How does a small helical protein grip a surface that is oily in the middle and charged at the edges? The target, a SKP1-like protein from Acer, presents a largely helical face of leucines, valines and aromatic rings, bordered by aspartates. A binder has to cover the nonpolar patch while giving the polar groups either partners or access to water.

The target sequence is MSTSRKITLKCSDGEALEVDEAVVLESQMIKKIIKDDCADNGILLPEVTSKILYKIIEYCKKHVESPKSNDCATGAVGDDLKAWDAEFVKVDQDTLFDLILAVNCLNIKSLLDLTCQTVLGLTDGKTFEELVKWYNIKVDLEK

The starting design, a 71-residue minibinder, is PSLEEELLRLVREAIRNGEFDLEELIRRFGPNGSHVLFFVERLRERARRRSPESIIDVAETFVRYFIAFLQ

This is the structural model for those sequences.
Amino acid sequence: MSTSRKITLKCSDGEALEVDEAVVLESQMIKKIIKDDCADNGILLPEVTSKILYKIIEYCKKHVESPKSNDCATGAVGDDLKAWDAEFVKVDQDTLFDLILAVNCLNIKSLLDLTCQTVLGLTDGKTFEELVKWYNIKVDLEK
Amino acid sequence: PSLEEELLRLVREAIRNGEFDLEELIRRFGPNGSHVLFFVERLRERARRRSPESIIDVAETFVRYFIAFLQ
């Protein structure tokens, strides 16, 4: 019995997405749920909106199709994926932090690494005052 | 204990207790300490009702990359 299985993911905003199992196995959290045979009624993601989940699934789809590192012209494939990742993280800060929290919950290490490194790159060389503005943080140094 | 381990300890304590000693972080780590604090505060703002442990995981990952990035 060899078929492409669909996994239903239920988002915090009430929407549901059906995704190929192979794609969602990038998430160690979902992989565990599937291995425990607990995915039949869908997987509830109470902290992830459909907007953020859709973006995460786009990442997972790209990376499932791309890990053929030893195919012909493998060097060109690696460079294309890096360029794709760089474009993928060109998002506003709210989206970036929502991604960070969601991918940590889903335990997608490669995307967590990418997003954290993106924050570091965006904040490199900023002064204290520039960081306060970038993070949109109220700071009370008198305490 | 290494500088990384000390920073991780302070960050974990701050997240779990809800109190952050910004003055101590800046005194010990300079602007680097304030950067980690700002990242953690932004995470907490976006996290809503997530467990402290999930926020700690993200913060530890960030600190590890942050220390390596400074090298």

All structures are computed, and every effect on binding is a prediction drawn from how a model scores the interface, not a measurement. Each trial alters the binder and is compared with the reference, the best design so far. The binder meets the target mainly through helices 3 and 4.

What happens with L43N, in helix 3? Predicted binding is weaker. The leucine rests against target F97 and L101, whereas asparagine keeps only F97, and binder A47 also loses L101. A polar amide probably makes a poor cover for this oily patch.

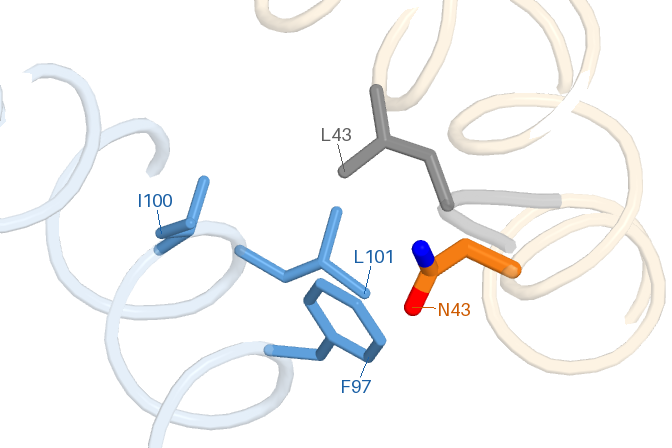
L43N near target F97, I100 and L101, with the old side chain gray, the new one orange and target residues blue. Only one of the repeated predictions is pictured each time, with dashes for its possible hydrogen bonds; the description keeps to bonds found in a majority of the models.

How does R46M, a turn further along, fare? The score is about level, so the reference stands. Methionine gives up arginine's salt bridge to target D98, stays against D94 and adds F97. Nonpolar contact may offset the lost charge pair.

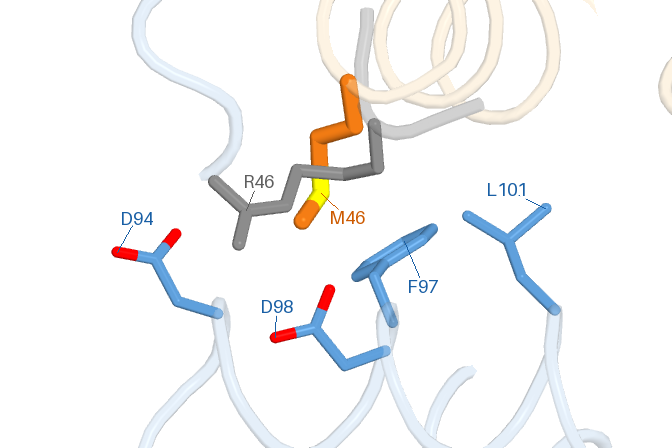
R46M beside target D94, F97, D98 and L101.

And F62M, in helix 4? Predicted binding is essentially unchanged, and the substitution is not kept. Methionine preserves the contacts with target V119 and L120 and adds C116, suggesting that a ring is dispensable here.

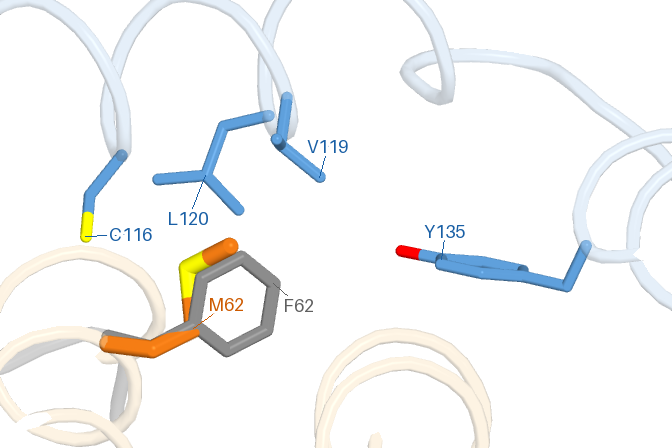
F62M with target C116, V119, L120 and Y135.

What does F38M+F39N do to helix 3? By the model, this design is far less likely to bind, and it yields no reliable placement on the target. In the reference, F38 nestles among target residues including F128, L131 and V132, while F39 covers F97, I100 and V119. Removing both rings plausibly strips out the interface's core, though their shares cannot be separated.

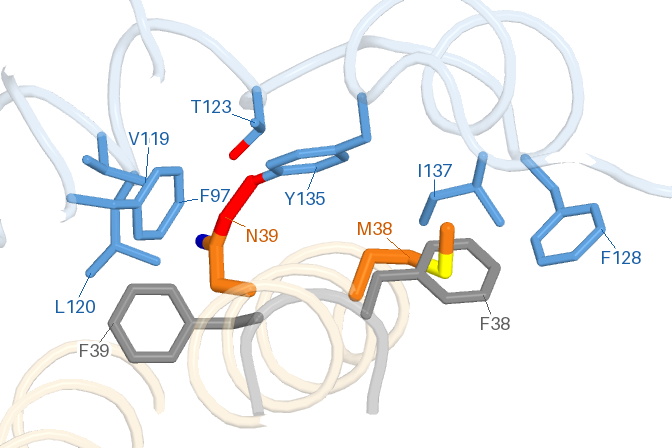
F38M+F39N amid target F97, V119, T123, F128 and Y135.

What follows from A47G, late in helix 3? The design is superior by the score and becomes the reference. Alanine lies against target L101, which glycine only grazes, while binder R46 gains contact with target F97. Losing the methyl group may let the helix settle differently.

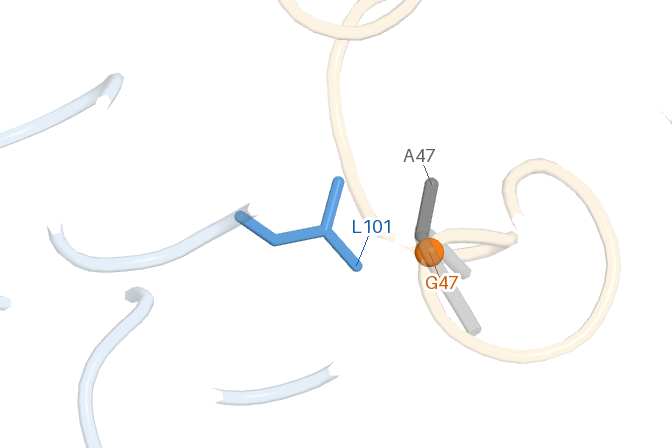
A47G next to target L101.

How about G47N+I55F? Predicted binding weakens. Asparagine restores contact with target L101, but binder R50 loses its packing and backbone hydrogen bond there. Position 55, in helix 4, only skims the target with either side chain. Crowding at 47 would fit the glycine result, but either substitution could be responsible.

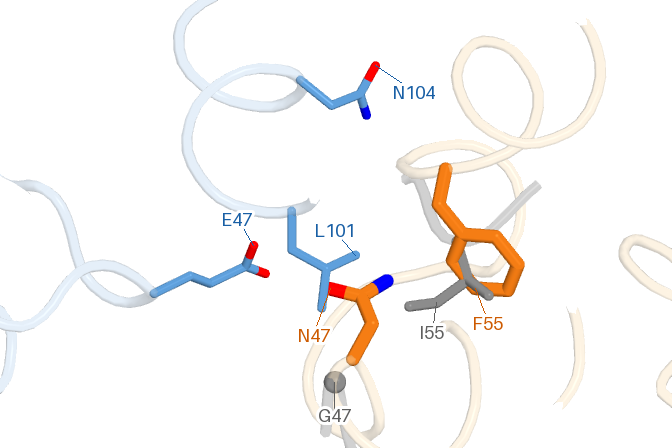
G47N+I55F near target E47, L101 and N104.

Does E23K, in helix 2, make a difference? The score hardly moves, and the reference stays. Glutamate has no lasting target contact, whereas lysine touches target K143 and hydrogen-bonds to its backbone. That residue ends the chain and may be too mobile to offer much grip.

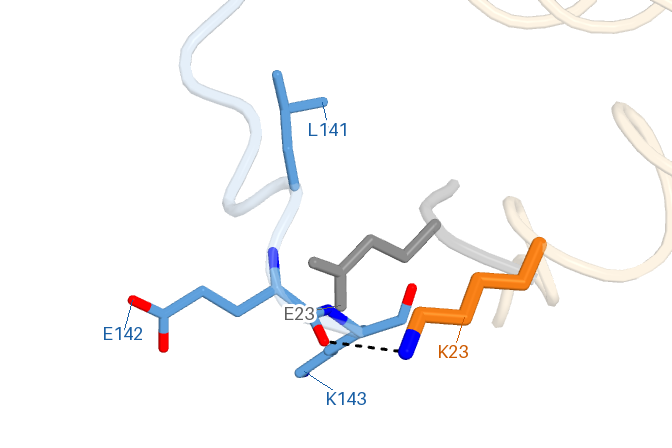
E23K by target L141, E142 and K143, with the old binder laid onto the new pose.

What comes of L22I+F69R? The model finds it more likely to bind, and both substitutions carry forward. Position 22, in helix 2, has no steady target contact before or after. In helix 4, F69 leans on target L120 and D124; arginine keeps L120 and forms a salt bridge with D124. That charge match is the likelier cause, although it is not tested alone.

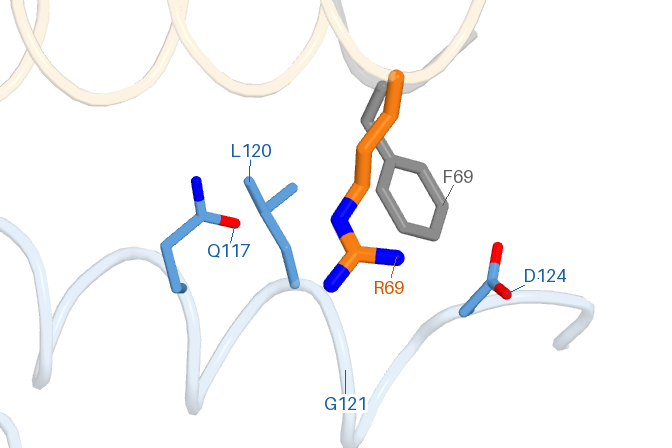
F69R with target Q117, L120, G121 and D124.

Where does S34W+F62S lead? Predicted binding is much stronger, making this the new reference. In helix 3, serine barely reaches target F128, while tryptophan packs against it. Position 62 gives up target V119 and L120 and just brushes C116. Binder H35 gains packing and a backbone hydrogen bond with target K126. Added bulk at one spot and less at another may reseat the binder, but the credit belongs to the pair.

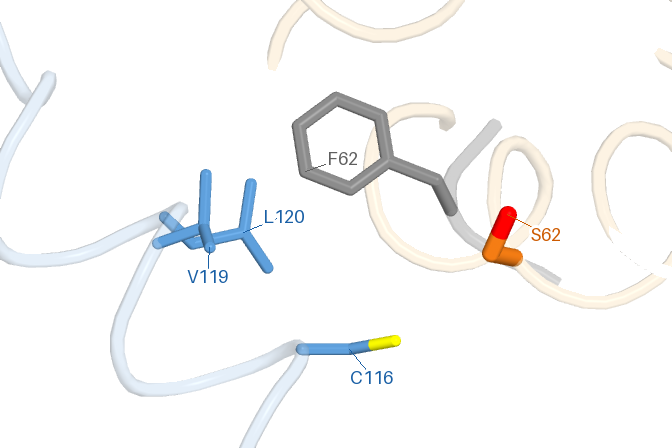
F62S facing target C116, V119 and L120.

What is the effect of R42I, in helix 3? It is far inferior by the score. Arginine lies along target F97 and Y135, bonding to Q93, D94 and the Y135 backbone. Isoleucine keeps the ring contacts and adds target I137, but cannot make those bonds. The position appears to need a polar tip as well as a nonpolar stem.

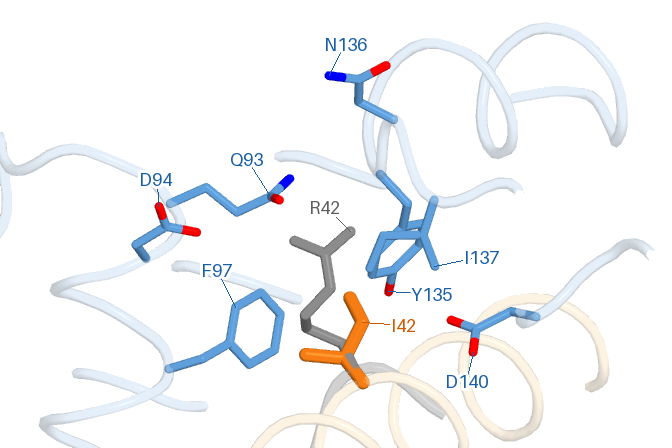
R42I among target Q93, D94, F97, Y135 and I137.

How does the model judge F39W+Y65Q? Predicted binding is much weaker. Tryptophan trades target F97 and I100 for L120 and Y135. In helix 4, glutamine retains tyrosine's hydrogen bond to target D113 but loses its packing there and on C116, Q117 and L120. Either disruption could account for the drop.

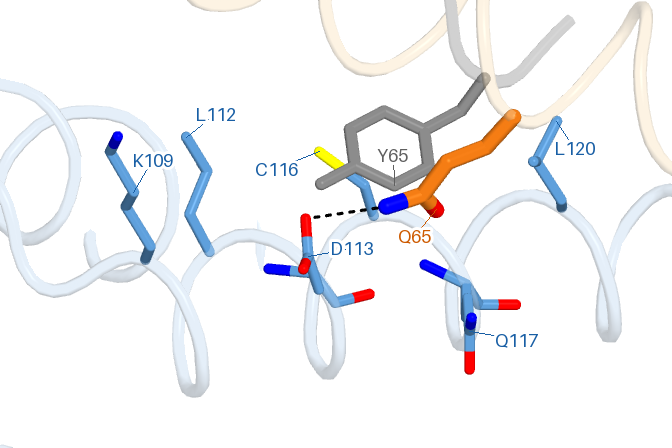
Y65Q alongside target D113, C116, Q117 and L120.

And F39V by itself? The design is much less likely to bind, by the model. Valine loses target I100 and scarcely reaches F97 and V119, and the binder shifts, parting its F38 from target F128. Although nonpolar, valine seems too short to span this pocket.

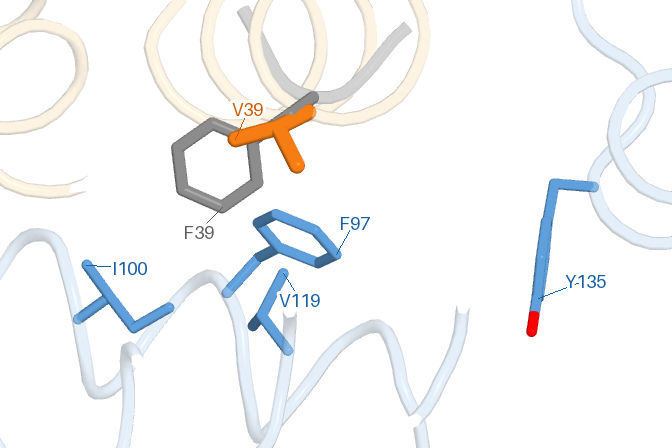
F39V with target F97, I100, V119 and Y135.

What does S51N+S62E bring? It scores as far inferior. Loop position 51 only grazes target E47 either way. Glutamate at 62 presses against target C116, and binder H35 loses target K126 and L131. Since uncharged methionine is tolerated at 62 earlier, a charge in nonpolar surroundings is a reasonable suspect, though S51N may contribute.

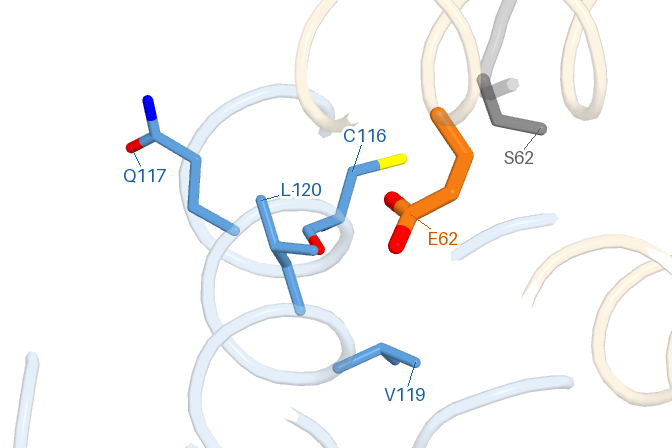
S62E near target C116, Q117, V119 and L120.

What happens when F38Y adds a hydroxyl? Predicted binding weakens sharply. The ring leaves target F128, V132, Y135 and I137, keeps L131, meets T123 and W134, and hydrogen-bonds to Q93. Binder R42 loses its own bond to Q93. The hydroxyl apparently draws the ring out of its nonpolar seat, a cost the new bond does not repay.

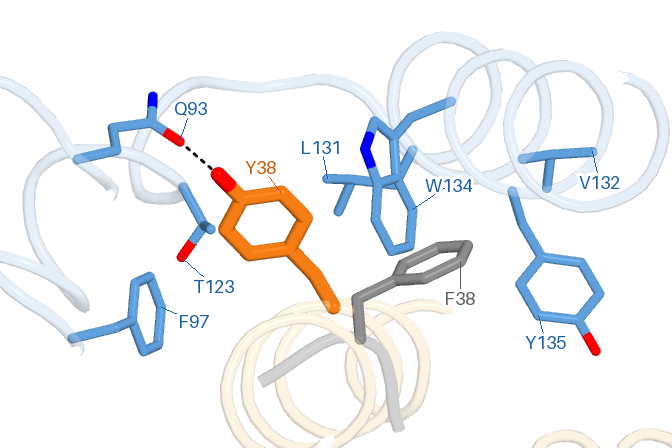
F38Y among target Q93, T123, L131, V132, W134 and Y135.

How does H35Y+Y65V compare? The model rates it far less likely to bind. Tyrosine at 35, in helix 3, keeps target T123 but loses K126 and L131. Valine at 65 keeps target C116 and Q117 but loses L120 and the D113 hydrogen bond. Both sites shed polar and packing contacts, so neither can be singled out.

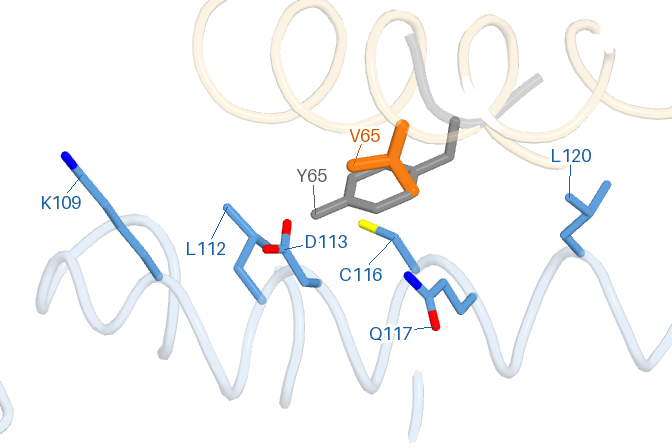
Y65V beside target D113, C116, Q117 and L120.

What does the charge reversal R69E do? It is inferior by the score. Arginine's salt bridge to target D124 and hydrogen bonds to T123 and the L120 backbone disappear, leaving glutamate close to the likewise negative D124. Repulsion and lost bonds probably both count.

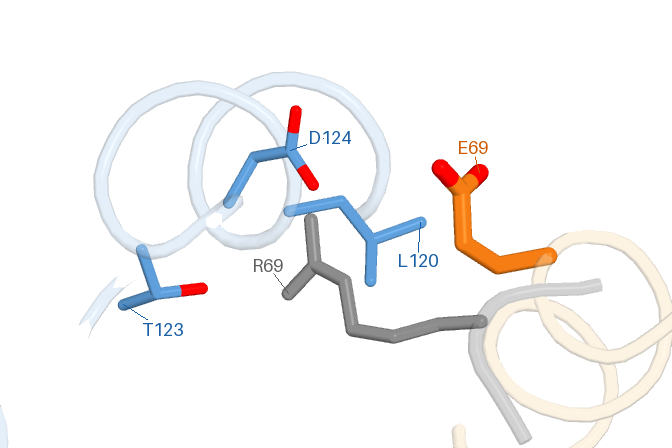
R69E with target L120, T123 and D124.

What about H35W alone? Predicted binding is far weaker. Tryptophan lies on target L120 and T123, abandoning L131 and the backbone bond to K126. Binder F38 also loses target F128, L131 and V132, suggesting that the larger ring unseats its neighbour.

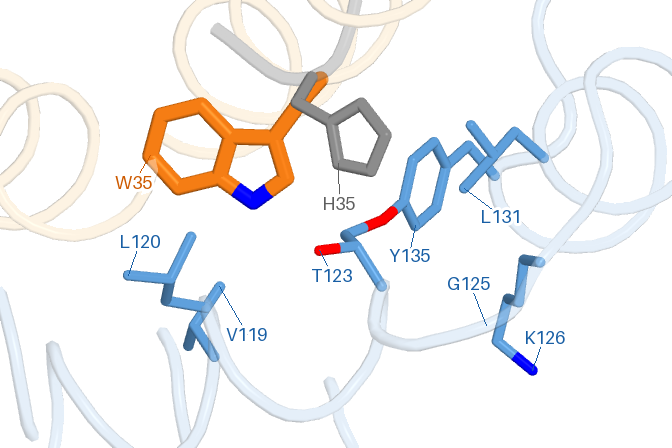
H35W near target L120, T123, K126 and L131.

And what results from W34F? By the model, binding is much less likely. Both rings pack against target F128, and the only contact lost is between binder V58 and target I100. Tryptophan is clearly preferred in this design, but the contacts do not explain so large a drop.

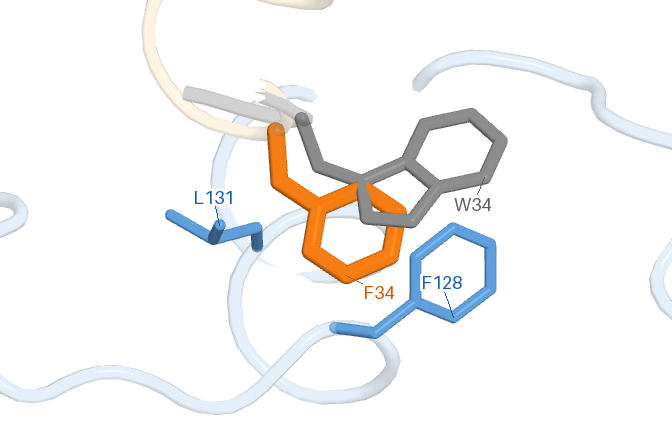
W34F against target F128 and L131.

The best design overall carries L22I+S34W+A47G+F62S+F69R. It is far superior to the start by the score, and its predicted interface is confident.

Its sequence is PSLEEELLRLVREAIRNGEFDIEELIRRFGPNGWHVLFFVERLRERGRRRSPESIIDVAETSVRYFIARLQ

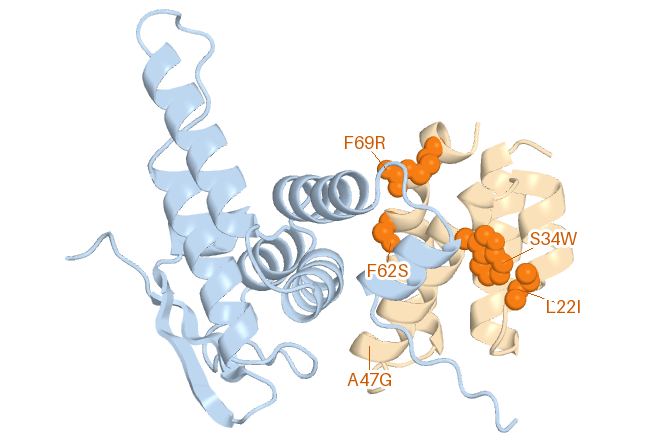
The whole final complex, with the target pale blue, the binder pale orange and side chains that differ from the start as orange spheres.

What, then, does this target want from a binder? The predictions favor a nonpolar core on helix 3: tryptophan at 34 against target F128, phenylalanines at 38 and 39 in the neighbouring pockets, and leucine at 43 over target F97 and L101. Around it they favor side chains that both pack and bond: binder H35 at the target's K126 backbone, R42 at target Q93 and D94, and R69 at target D124. Tyrosine at 65, facing target D113, fits this pattern, though it is only ever replaced alongside another residue. Glycine is favored at 47. Serine works at 62 in company with W34, and methionine is tolerated at 46.

The predictions argue against shrinking the rings at 34 and 39, enlarging the one at 35, adding polar groups at 38 or 43, and removing the charged tip at 42. They also disfavor an acid at 69, and possibly at 62. Being nonpolar or making an extra hydrogen bond is not enough, as a side chain also needs the size and shape to leave its neighbours seated.